Researcher: The target is a rhodanese domain-containing protein from Thermodesulfobacteriota.

Target sequence: MLRIISSFVGLLISVLPGHAEDDVNIIDIVQTDRLLQDGAVFIDNRLEQKFFLGHIKGAVNLPFFVENDPGNKMTRENLFKAIGDKETVVFYCTGNQRAYHALKQAKQWGVSAEMYWYKNGFEEWKMLKKKIVD

Starting binder sequence: MKLSEYLKIVEKEFKDEKEYLQALFVLDDVFMEIENLIFEKGEPLTKEEKKEIIKEVLKRYKGLSPKVLKRLKEIFKEYLKEN

This is the structural model for those sequences.
């Protein structure tokens, strides 16, 4: 099993539909913690109920639902408000691809901040005993 | 029916918070796994592929109350019938 590596120049890239990690700055827990200490905006794309049970300090909860779900709170207006004039934003969820989809949507909206995906997400953050607030 | 609509249904049906959260977590995992596989495949899933995802997600959850498990199976049966 292998992943698509996609980018932007189609002729040089092996094309497998649906490769989730193309064109995204993926960060590990060390880089994530550093960006948090540096004041990056954190967007928590998990369901509100999971956020209330615990989240990364200072994160803004913008639950992301796919398929034009009417419950989606990850809107352009909400994201731009959460980012404000900050230069760096980190997206995370539990550890699945929800935050990746949210980040790709943000790219389409023309977010100018540097965008990062904390791929291993809140499950790793919690497992490694990082600070959690509720 | 969309994930957020199923979440409203289980919120109304399960007054016990633990049971509500059990149902919510399973629903969230199933829908996200389906979407992830659609993304990786680049095409819609068959009913059989969706059934397999549901089965695998349910295996991850030990200790679901019998009421939660029964209701989730009913919901997924209806979901598969519609899709």
């Amino acid at each position: 099993m292998l992943r698509i590596i996609s980018s932007f120049v189609g002729l040089l890239i092996s094309v497998l539909p649906g490769h989730a990690e193309d064109d995204v700055n993926i960060i590990d827990i060390v880089q994530t913690d550093r960006l948090l200490q540096d004041g990056a905006v954190f967007i928590d794309n998990r369901l509100e109920q999971k956020f209330f049970l615990g989240h990364i300090k200072g994160a803004v909860n913008l639950p992301f639902f796919v398929e034009n779900d009417p419950g989606n709170k990850m809107t352009r207006e909400n994201l731009f408000k959460a980012i404000g004039d900050k230069e760096t934003v980190v997206f995370y969820c539990t550890g699945n691809q929800r935050a990746y989809h949210a980040l790709k949507q943000a790219k389409q909206w023309g977010v100018s901040a540097e965008m990062y995906w904390y791929k291993n997400g809140f499950e790793e953050w919690k497992m490694l005993k990082k600070k959690i607030v509720d | 029916m969309k994930l957020s609509e199923y979440l409203k249904i289980v919120e109304k049906e399960f007054k016990d918070e633990k049971e509500y959260l059990q149902a919510l977590f399973v629903l969230d995992d199933v829908f996200m796994e389906i979407e992830n596989l659609i993304f990786e495949k680049g095409e819609p899933l068959t009913k059989e592929e969706k059934k397999e995802i549901i089965k695998e997600v349910l295996k991850r959850y030990k200790g679901l109350s019998p009421k939660v498990l029964k209701r989730l199976k009913e919901i997924f049966k209806e979901y598969l019938k519609e899709n």

All structures and outcomes here are computed predictions, with no experimental measurement behind them.

What does the binder change K2->N do in the first trial?

Modeller: It ranks worse than the starting design, which remains the running best. In the binder's opening loop, K2 lies against target E67, D69 and P70, making a salt bridge with E67 and a hydrogen bond to its backbone. Asparagine touches only D69, and binder S4 also loses its hydrogen bond to target G71. Those lost contacts may explain the drop.

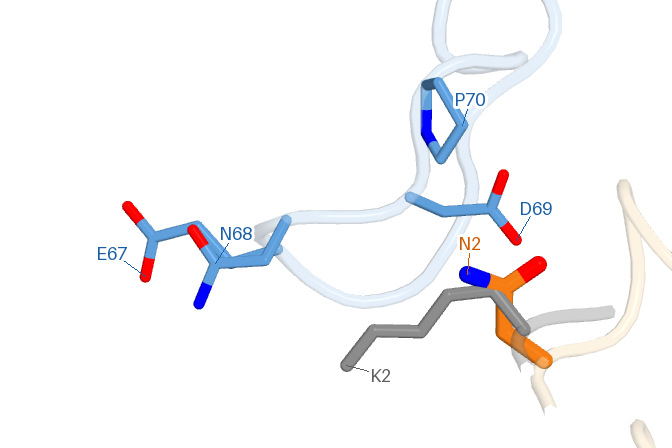
Binder K2->N beside target E67, N68, D69 and P70, with the old side chain gray, the new one orange and target residues blue. In every panel, a dashed line is a polar contact in that particular model; the text counts only contacts that most of the models share.

Researcher: What about S4->R, in the first helix?

Modeller: The two designs rank about level, so serine stays. S4 hydrogen-bonds to target D69 and the backbone of G71. Arginine trades those bonds for a salt bridge with D69, while binder L3 loses its backbone bond to that residue. The new charge pair plausibly just offsets the losses.

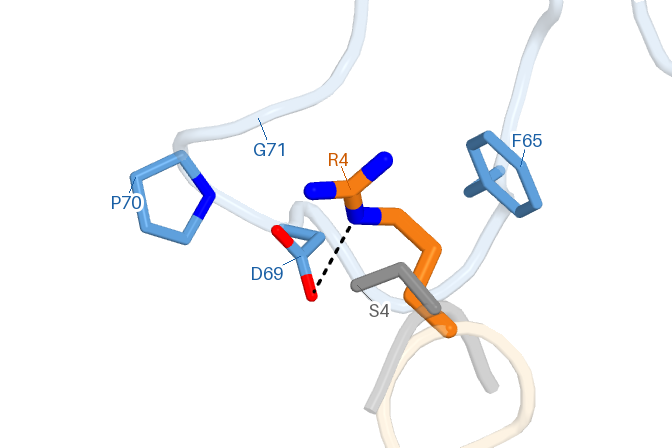
Binder S4->R with target F65, D69, P70 and G71.

Researcher: And L24->F, in the second helix?

Modeller: That comes out far behind in the prediction. Leucine rests against target L47 and Q49. Phenylalanine keeps both and reaches K50, but binder L7 loses contact with target L47 and F65. The bulkier ring may disturb the hydrophobic packing next to it.

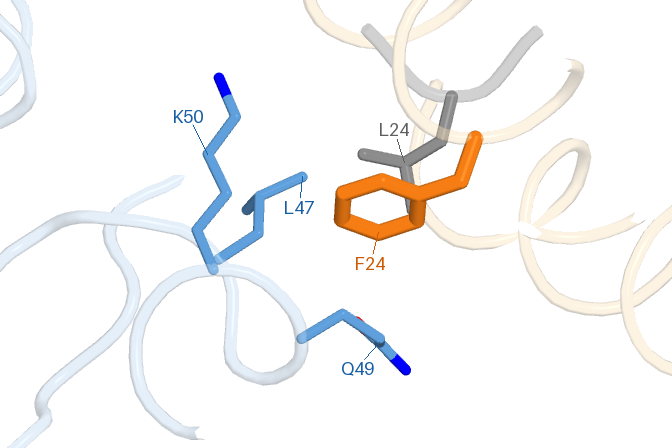
Binder L24->F against target L47, Q49 and K50.

Researcher: Further along that helix, how does M32->W fare?

Modeller: It ranks about the same and is not kept. Methionine touches only target R98, whereas tryptophan also spreads over F64, F65, V66 and H101. Meanwhile, binder K2 loses its salt bridge and hydrogen bond to target E67. Covering more surface here brings no net gain.

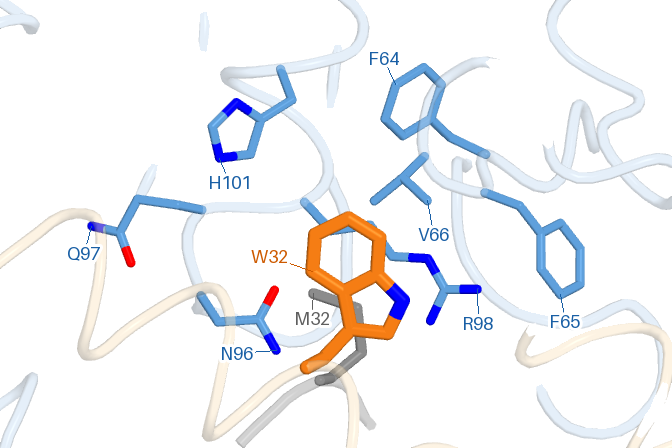
Binder M32->W among target F64, F65, V66, R98 and H101.

Researcher: What happens with K2->L/Y20->M/F39->M?

Modeller: This trial ranks better and becomes the running best. At position 2, leucine retains only the contact with target D69. In the second helix, M20 gives up tyrosine's hydrogen bond and packing with target Q49, and M39 keeps target H101 but leaves A20 and Y100. The binder settles differently, bringing its L21 and F25 against target Q49. That resettling may help, but the changed residues mostly lose contacts, and this trial cannot assign the gain to any one of them.

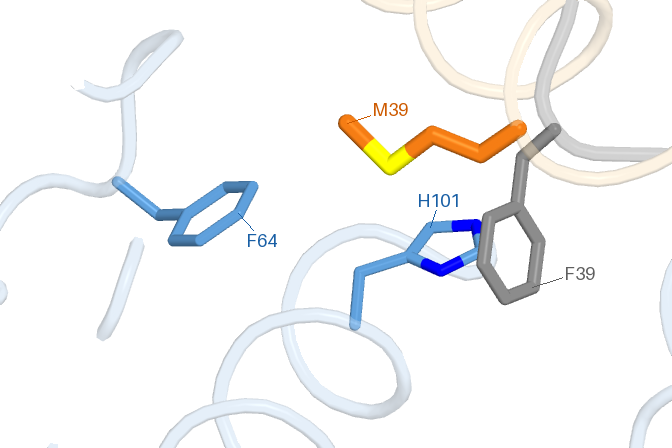
Binder F39->M near target F64 and H101, with the old binder laid onto the new pose.

Researcher: What if L2->K then restores the lysine?

Modeller: The ranking hardly moves, and L2 is carried forward. Lysine adds target N68 and P70 to leucine's contact with D69, without recovering the salt bridge to E67. Since either residue serves here, the previous gain probably owes more to Y20->M, F39->M or both.

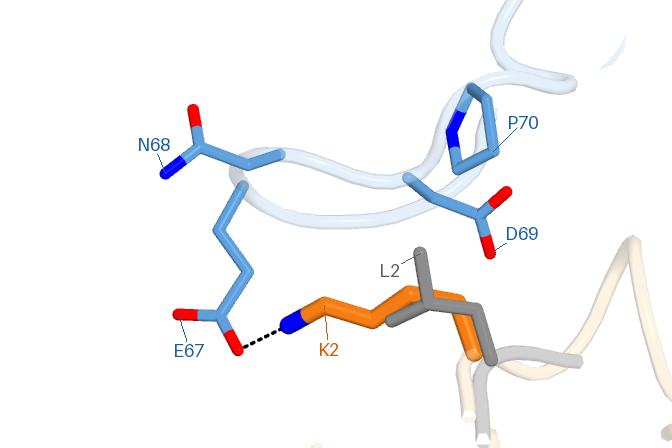
Binder L2->K alongside target E67, N68, D69 and P70.

Researcher: How does M32->E compare?

Modeller: It comes out ahead in the prediction and is the new running best. Glutamate keeps methionine's contact with target R98 and adds N96. As the binder repositions, its E33 gains a hydrogen bond to target N96 and its L2 reaches target N68. An acidic side chain plausibly suits this polar, positively charged patch, although E32 makes no salt bridge in this model.

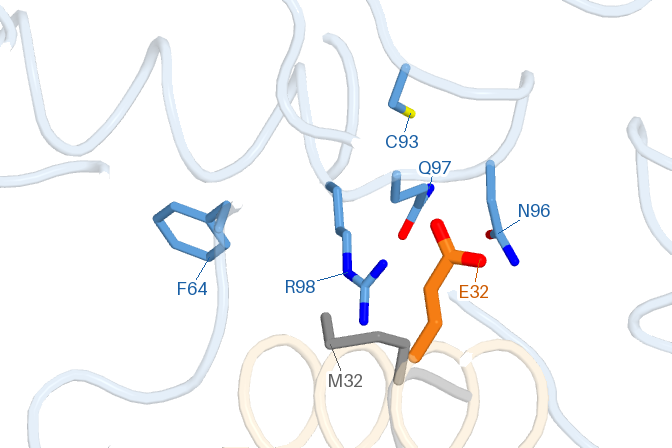
Binder M32->E with target F64, C93, N96, Q97 and R98.

Researcher: What comes of L2->K/D28->E/K62->Y?

Modeller: It ranks far worse. In the second helix, D28 forms salt bridges with target K50 and R98. Glutamate still touches target L47 but loses both bridges, and R98 pairs with binder E32 and E35 instead. K2 adds target P70, while loop residue 62 goes from grazing the target's N-terminus to having no lasting contact. L2->K was neutral earlier, so a likely explanation is that glutamate's extra length misplaces the charge, though D28->E is not tested alone.

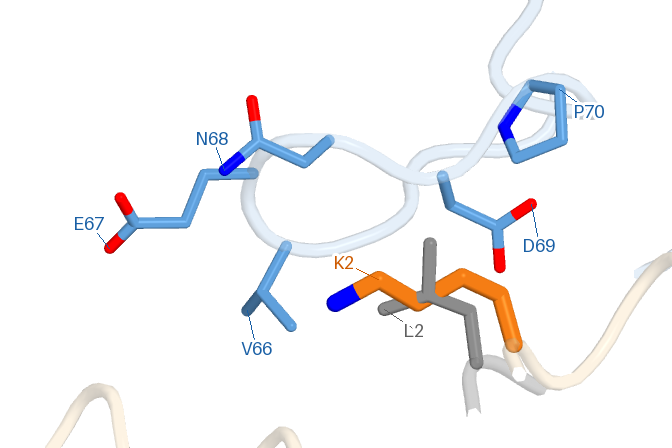
Binder L2->K near the target loop from V66 to P70.

Researcher: And E52->P, in the third helix?

Modeller: The prediction puts it about level with the running best, so E52 stays. Neither residue holds a contact with the target. Proline can strain a helix, and the binder does move, but no clear penalty appears.

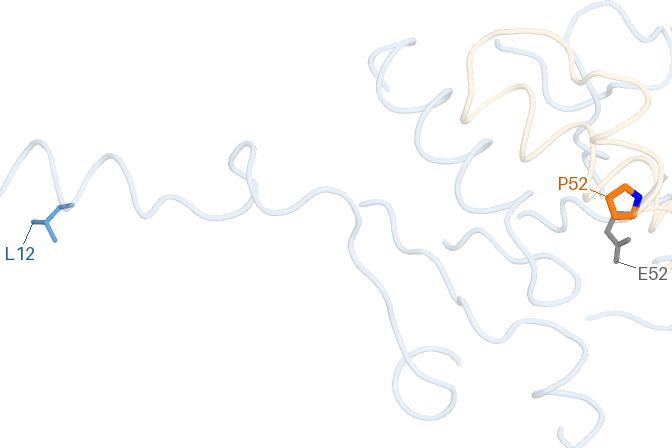
Binder E52->P with target L12.

Researcher: How about E32->Y/N36->R/L37->M, all in the second helix?

Modeller: That set falls behind in the prediction. Tyrosine keeps target N96 and R98 and adds a hydrogen bond to the backbone of Q97. However, R36 only skims target Q97 and H101, where asparagine sat closely, and position 37 stays out of contact. Binder D28 and D29 both lose their salt bridges to target K50, which may outweigh the new bond.

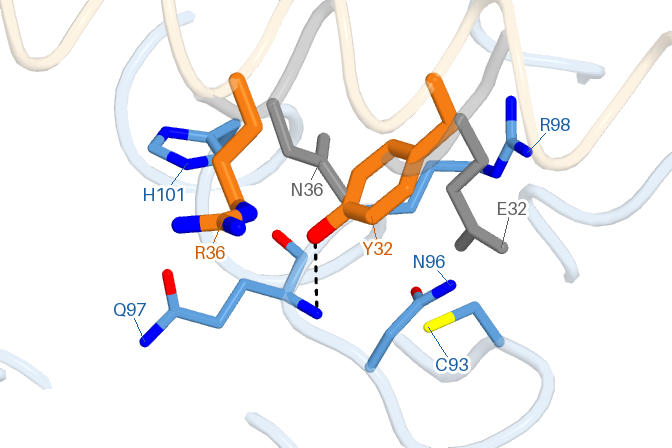
Binder E32->Y/N36->R facing target N96, Q97, R98 and H101.

Researcher: Where does L2->V/E33->M/E40->L land?

Modeller: Far behind the running best. Valine keeps target D69 but loses N68, methionine drops E33's hydrogen bond to target N96, and leucine loses E40's faint contacts with target H19, Q97 and H101. Removing two acidic groups near a polar surface could be the cost, but the three effects cannot be separated.

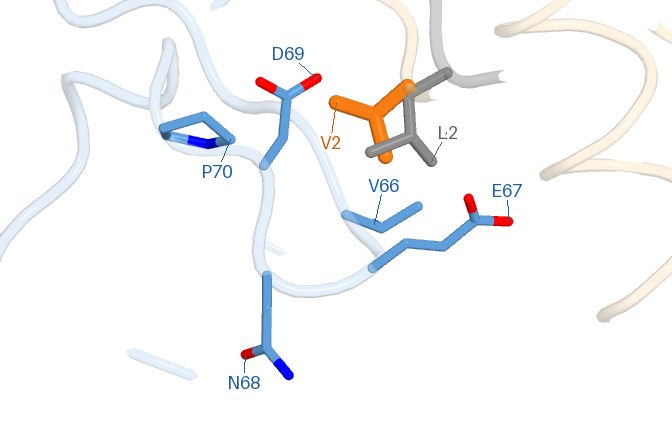
Binder L2->V beside the target loop from V66 to P70.

Researcher: What does S4->V/D28->Q/L64->A give?

Modeller: It ranks far worse, and the binder cannot be placed reliably, so there are no new contacts to read. Valine lacks the hydroxyl that S4 offers target D69, and glutamine lacks the charge that D28 offers target K50 and R98. Binder L64, in a loop, had no persistent contact, making the other two changes likelier causes, though an effect on folding is possible.

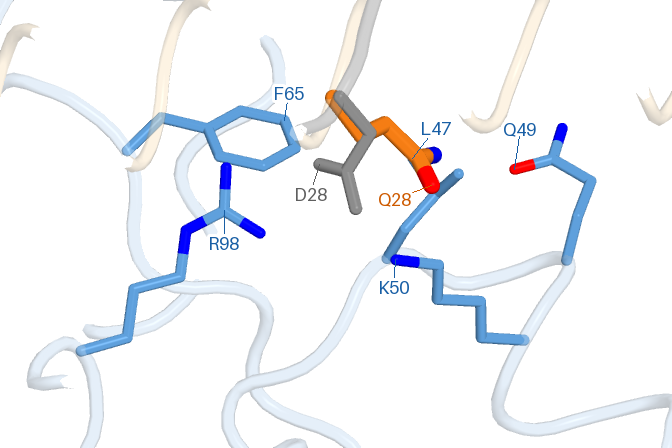
Binder D28->Q near target L47, K50 and R98, with the variant laid onto the earlier design's pose.

Researcher: And S4->R/E35->N/N36->T?

Modeller: This comes out far behind in the prediction. Previously, S4 hydrogen-bonded to target D69, E35 bonded to the backbone of target V66, and N36 lay against target Q97 and H101. None of their replacements holds a contact, and binder L3 and E33 lose hydrogen bonds too. S4->R was tolerated in the starting design, so the harm may come from the other changes, the combination or the altered background.

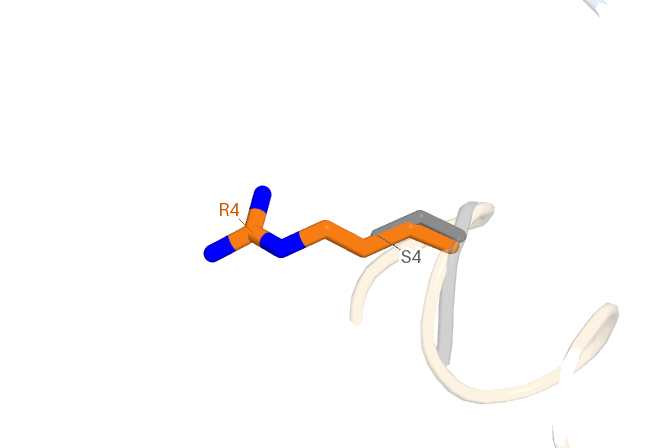
Binder S4->R, with the old binder laid onto the new pose and no target residue close enough to draw.

Researcher: What is the outcome for L2->F/S4->L/E40->Y?

Modeller: It ranks far worse, with no trustworthy arrangement of the complex. In the running best, L2 and S4 meet the target loop around D69, while E40 is only at the fringe of the interface. Two larger hydrophobic residues may fit that polar loop poorly, especially without serine's hydroxyl, but no modelled contacts can confirm it.

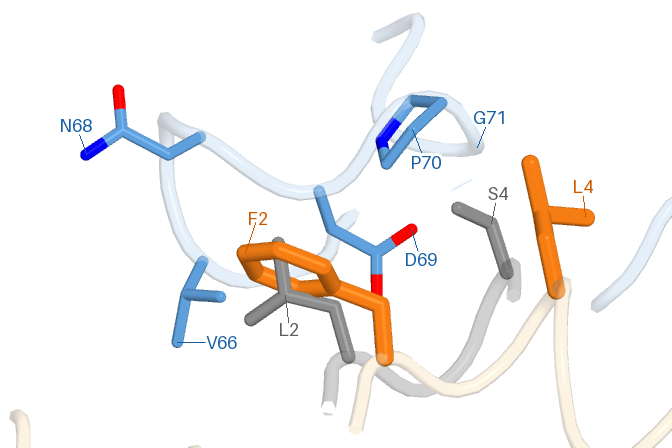
Binder L2->F/S4->L with target V66, N68, D69, P70 and G71.

Researcher: How does L2->P/L3->Q/E33->L do?

Modeller: The prediction leaves it far behind. Proline exchanges target N68 for P70 and keeps D69. In the first helix, Q3 retains the backbone bond to target D69 but loses leucine's hydrophobic contact with F65. L33 cannot make glutamate's hydrogen bond to target N96. Binder F25 and M39 also come away from target L47 and F64, respectively, so both polar and hydrophobic losses may contribute.

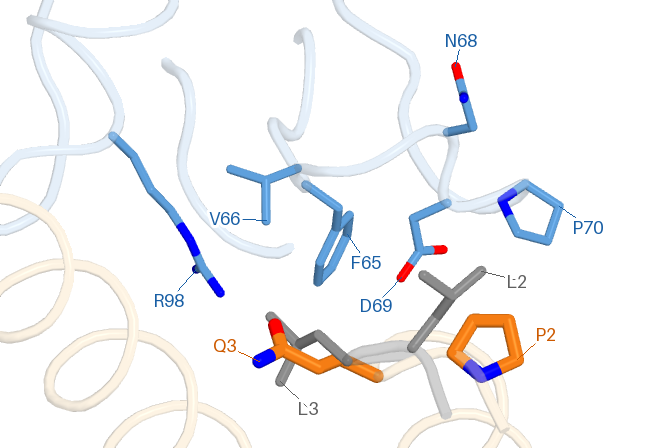
Binder L2->P/L3->Q near target F65, N68, D69 and P70.

Researcher: What about L24->W/L37->H/Y61->T?

Modeller: That ranks worse. Tryptophan touches target Q49 as leucine did, and positions 37 and 61 stay off the target. Binder L7 loses target F65, as it did with L24->F. This hints that a ring at position 24 is disruptive, although the other changes could affect the binder's own packing.

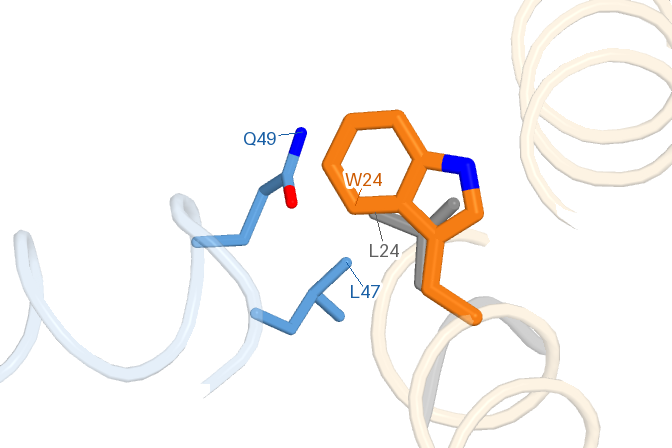
Binder L24->W beside target L47 and Q49.

Researcher: And Y61->E alone, in a loop?

Modeller: It ranks about the same and is not adopted. Neither side chain engages the target. Binder L7 loses target F65 here too, so that loss alone is unlikely to explain the previous trial.

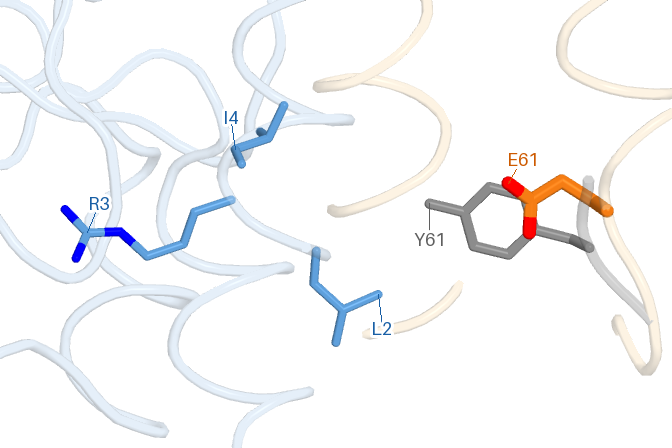
Binder Y61->E with the target's L2, R3 and I4.

Researcher: How does L24->Y/F25->I/Y61->R turn out?

Modeller: It comes out behind in the prediction. Y24 still touches target Q49, but where F25 covered target L47, Q49, K50 and L53, isoleucine reaches only K50. R61 brings a positive charge near that same lysine. Binder E32 gains a salt bridge to it, while binder L3 and S4 lose their backbone bonds to target D69. Reduced packing, repulsion and the ring at position 24 are all possible causes.

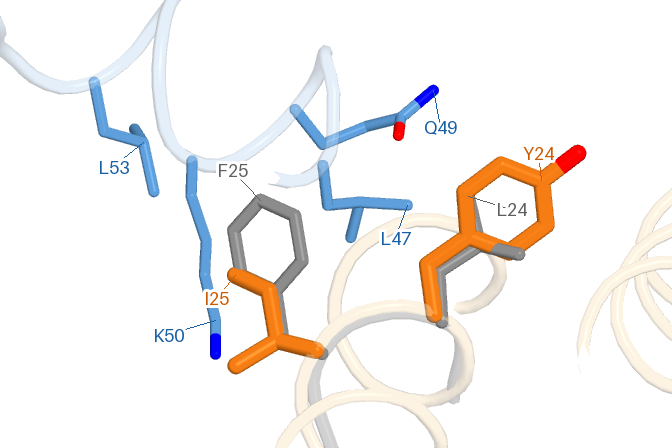
Binder L24->Y/F25->I against target L47, Q49, K50 and L53, with the old binder laid onto the new pose.

Researcher: Which design is the best overall?

Modeller: The one carrying K2->L/Y20->M/M32->E/F39->M. It ranks far better than the start, and its interface is predicted with confidence.

Final binder sequence: MLLSEYLKIVEKEFKDEKEMLQALFVLDDVFEEIENLIMEKGEPLTKEEKKEIIKEVLKRYKGLSPKVLKRLKEIFKEYLKEN

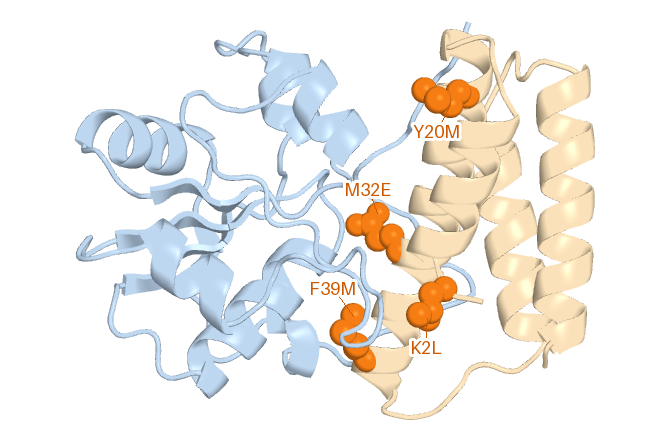
The whole final complex, with the target pale blue, the binder pale orange and side chains that differ from the start as orange spheres.

Researcher: What does this target want from a binder?

Modeller: The predictions favor an acidic, polar stretch on the binder's second helix. D28 pairs with target K50 and R98, D29 with target K50, and E32 and E33 meet target N96. Glutamate at position 32 is the only gain shown by a single change. Further along, binder E35 hydrogen-bonds to the backbone of target V66, and binder N36 fits against target Q97 and H101.

Hydrophobic side chains flank that stretch: aromatic F25 across target L47, Q49, K50 and L53, leucines 21 and 24 against target Q49, and M39 against target F64 and H101. On the first helix, L3 and L7 meet target F65, while the small, polar S4 hydrogen-bonds to target D69. Position 2 accepts leucine or lysine, and the single changes at 52 and 61 make little difference.

The predictions disfavor asparagine at position 2 and an aromatic ring at 24, most clearly phenylalanine. They also argue against replacing F25, D28 or N36, making position 3 polar, or making 4 or 33 hydrophobic, although those cautions rest on trials with several changes at once.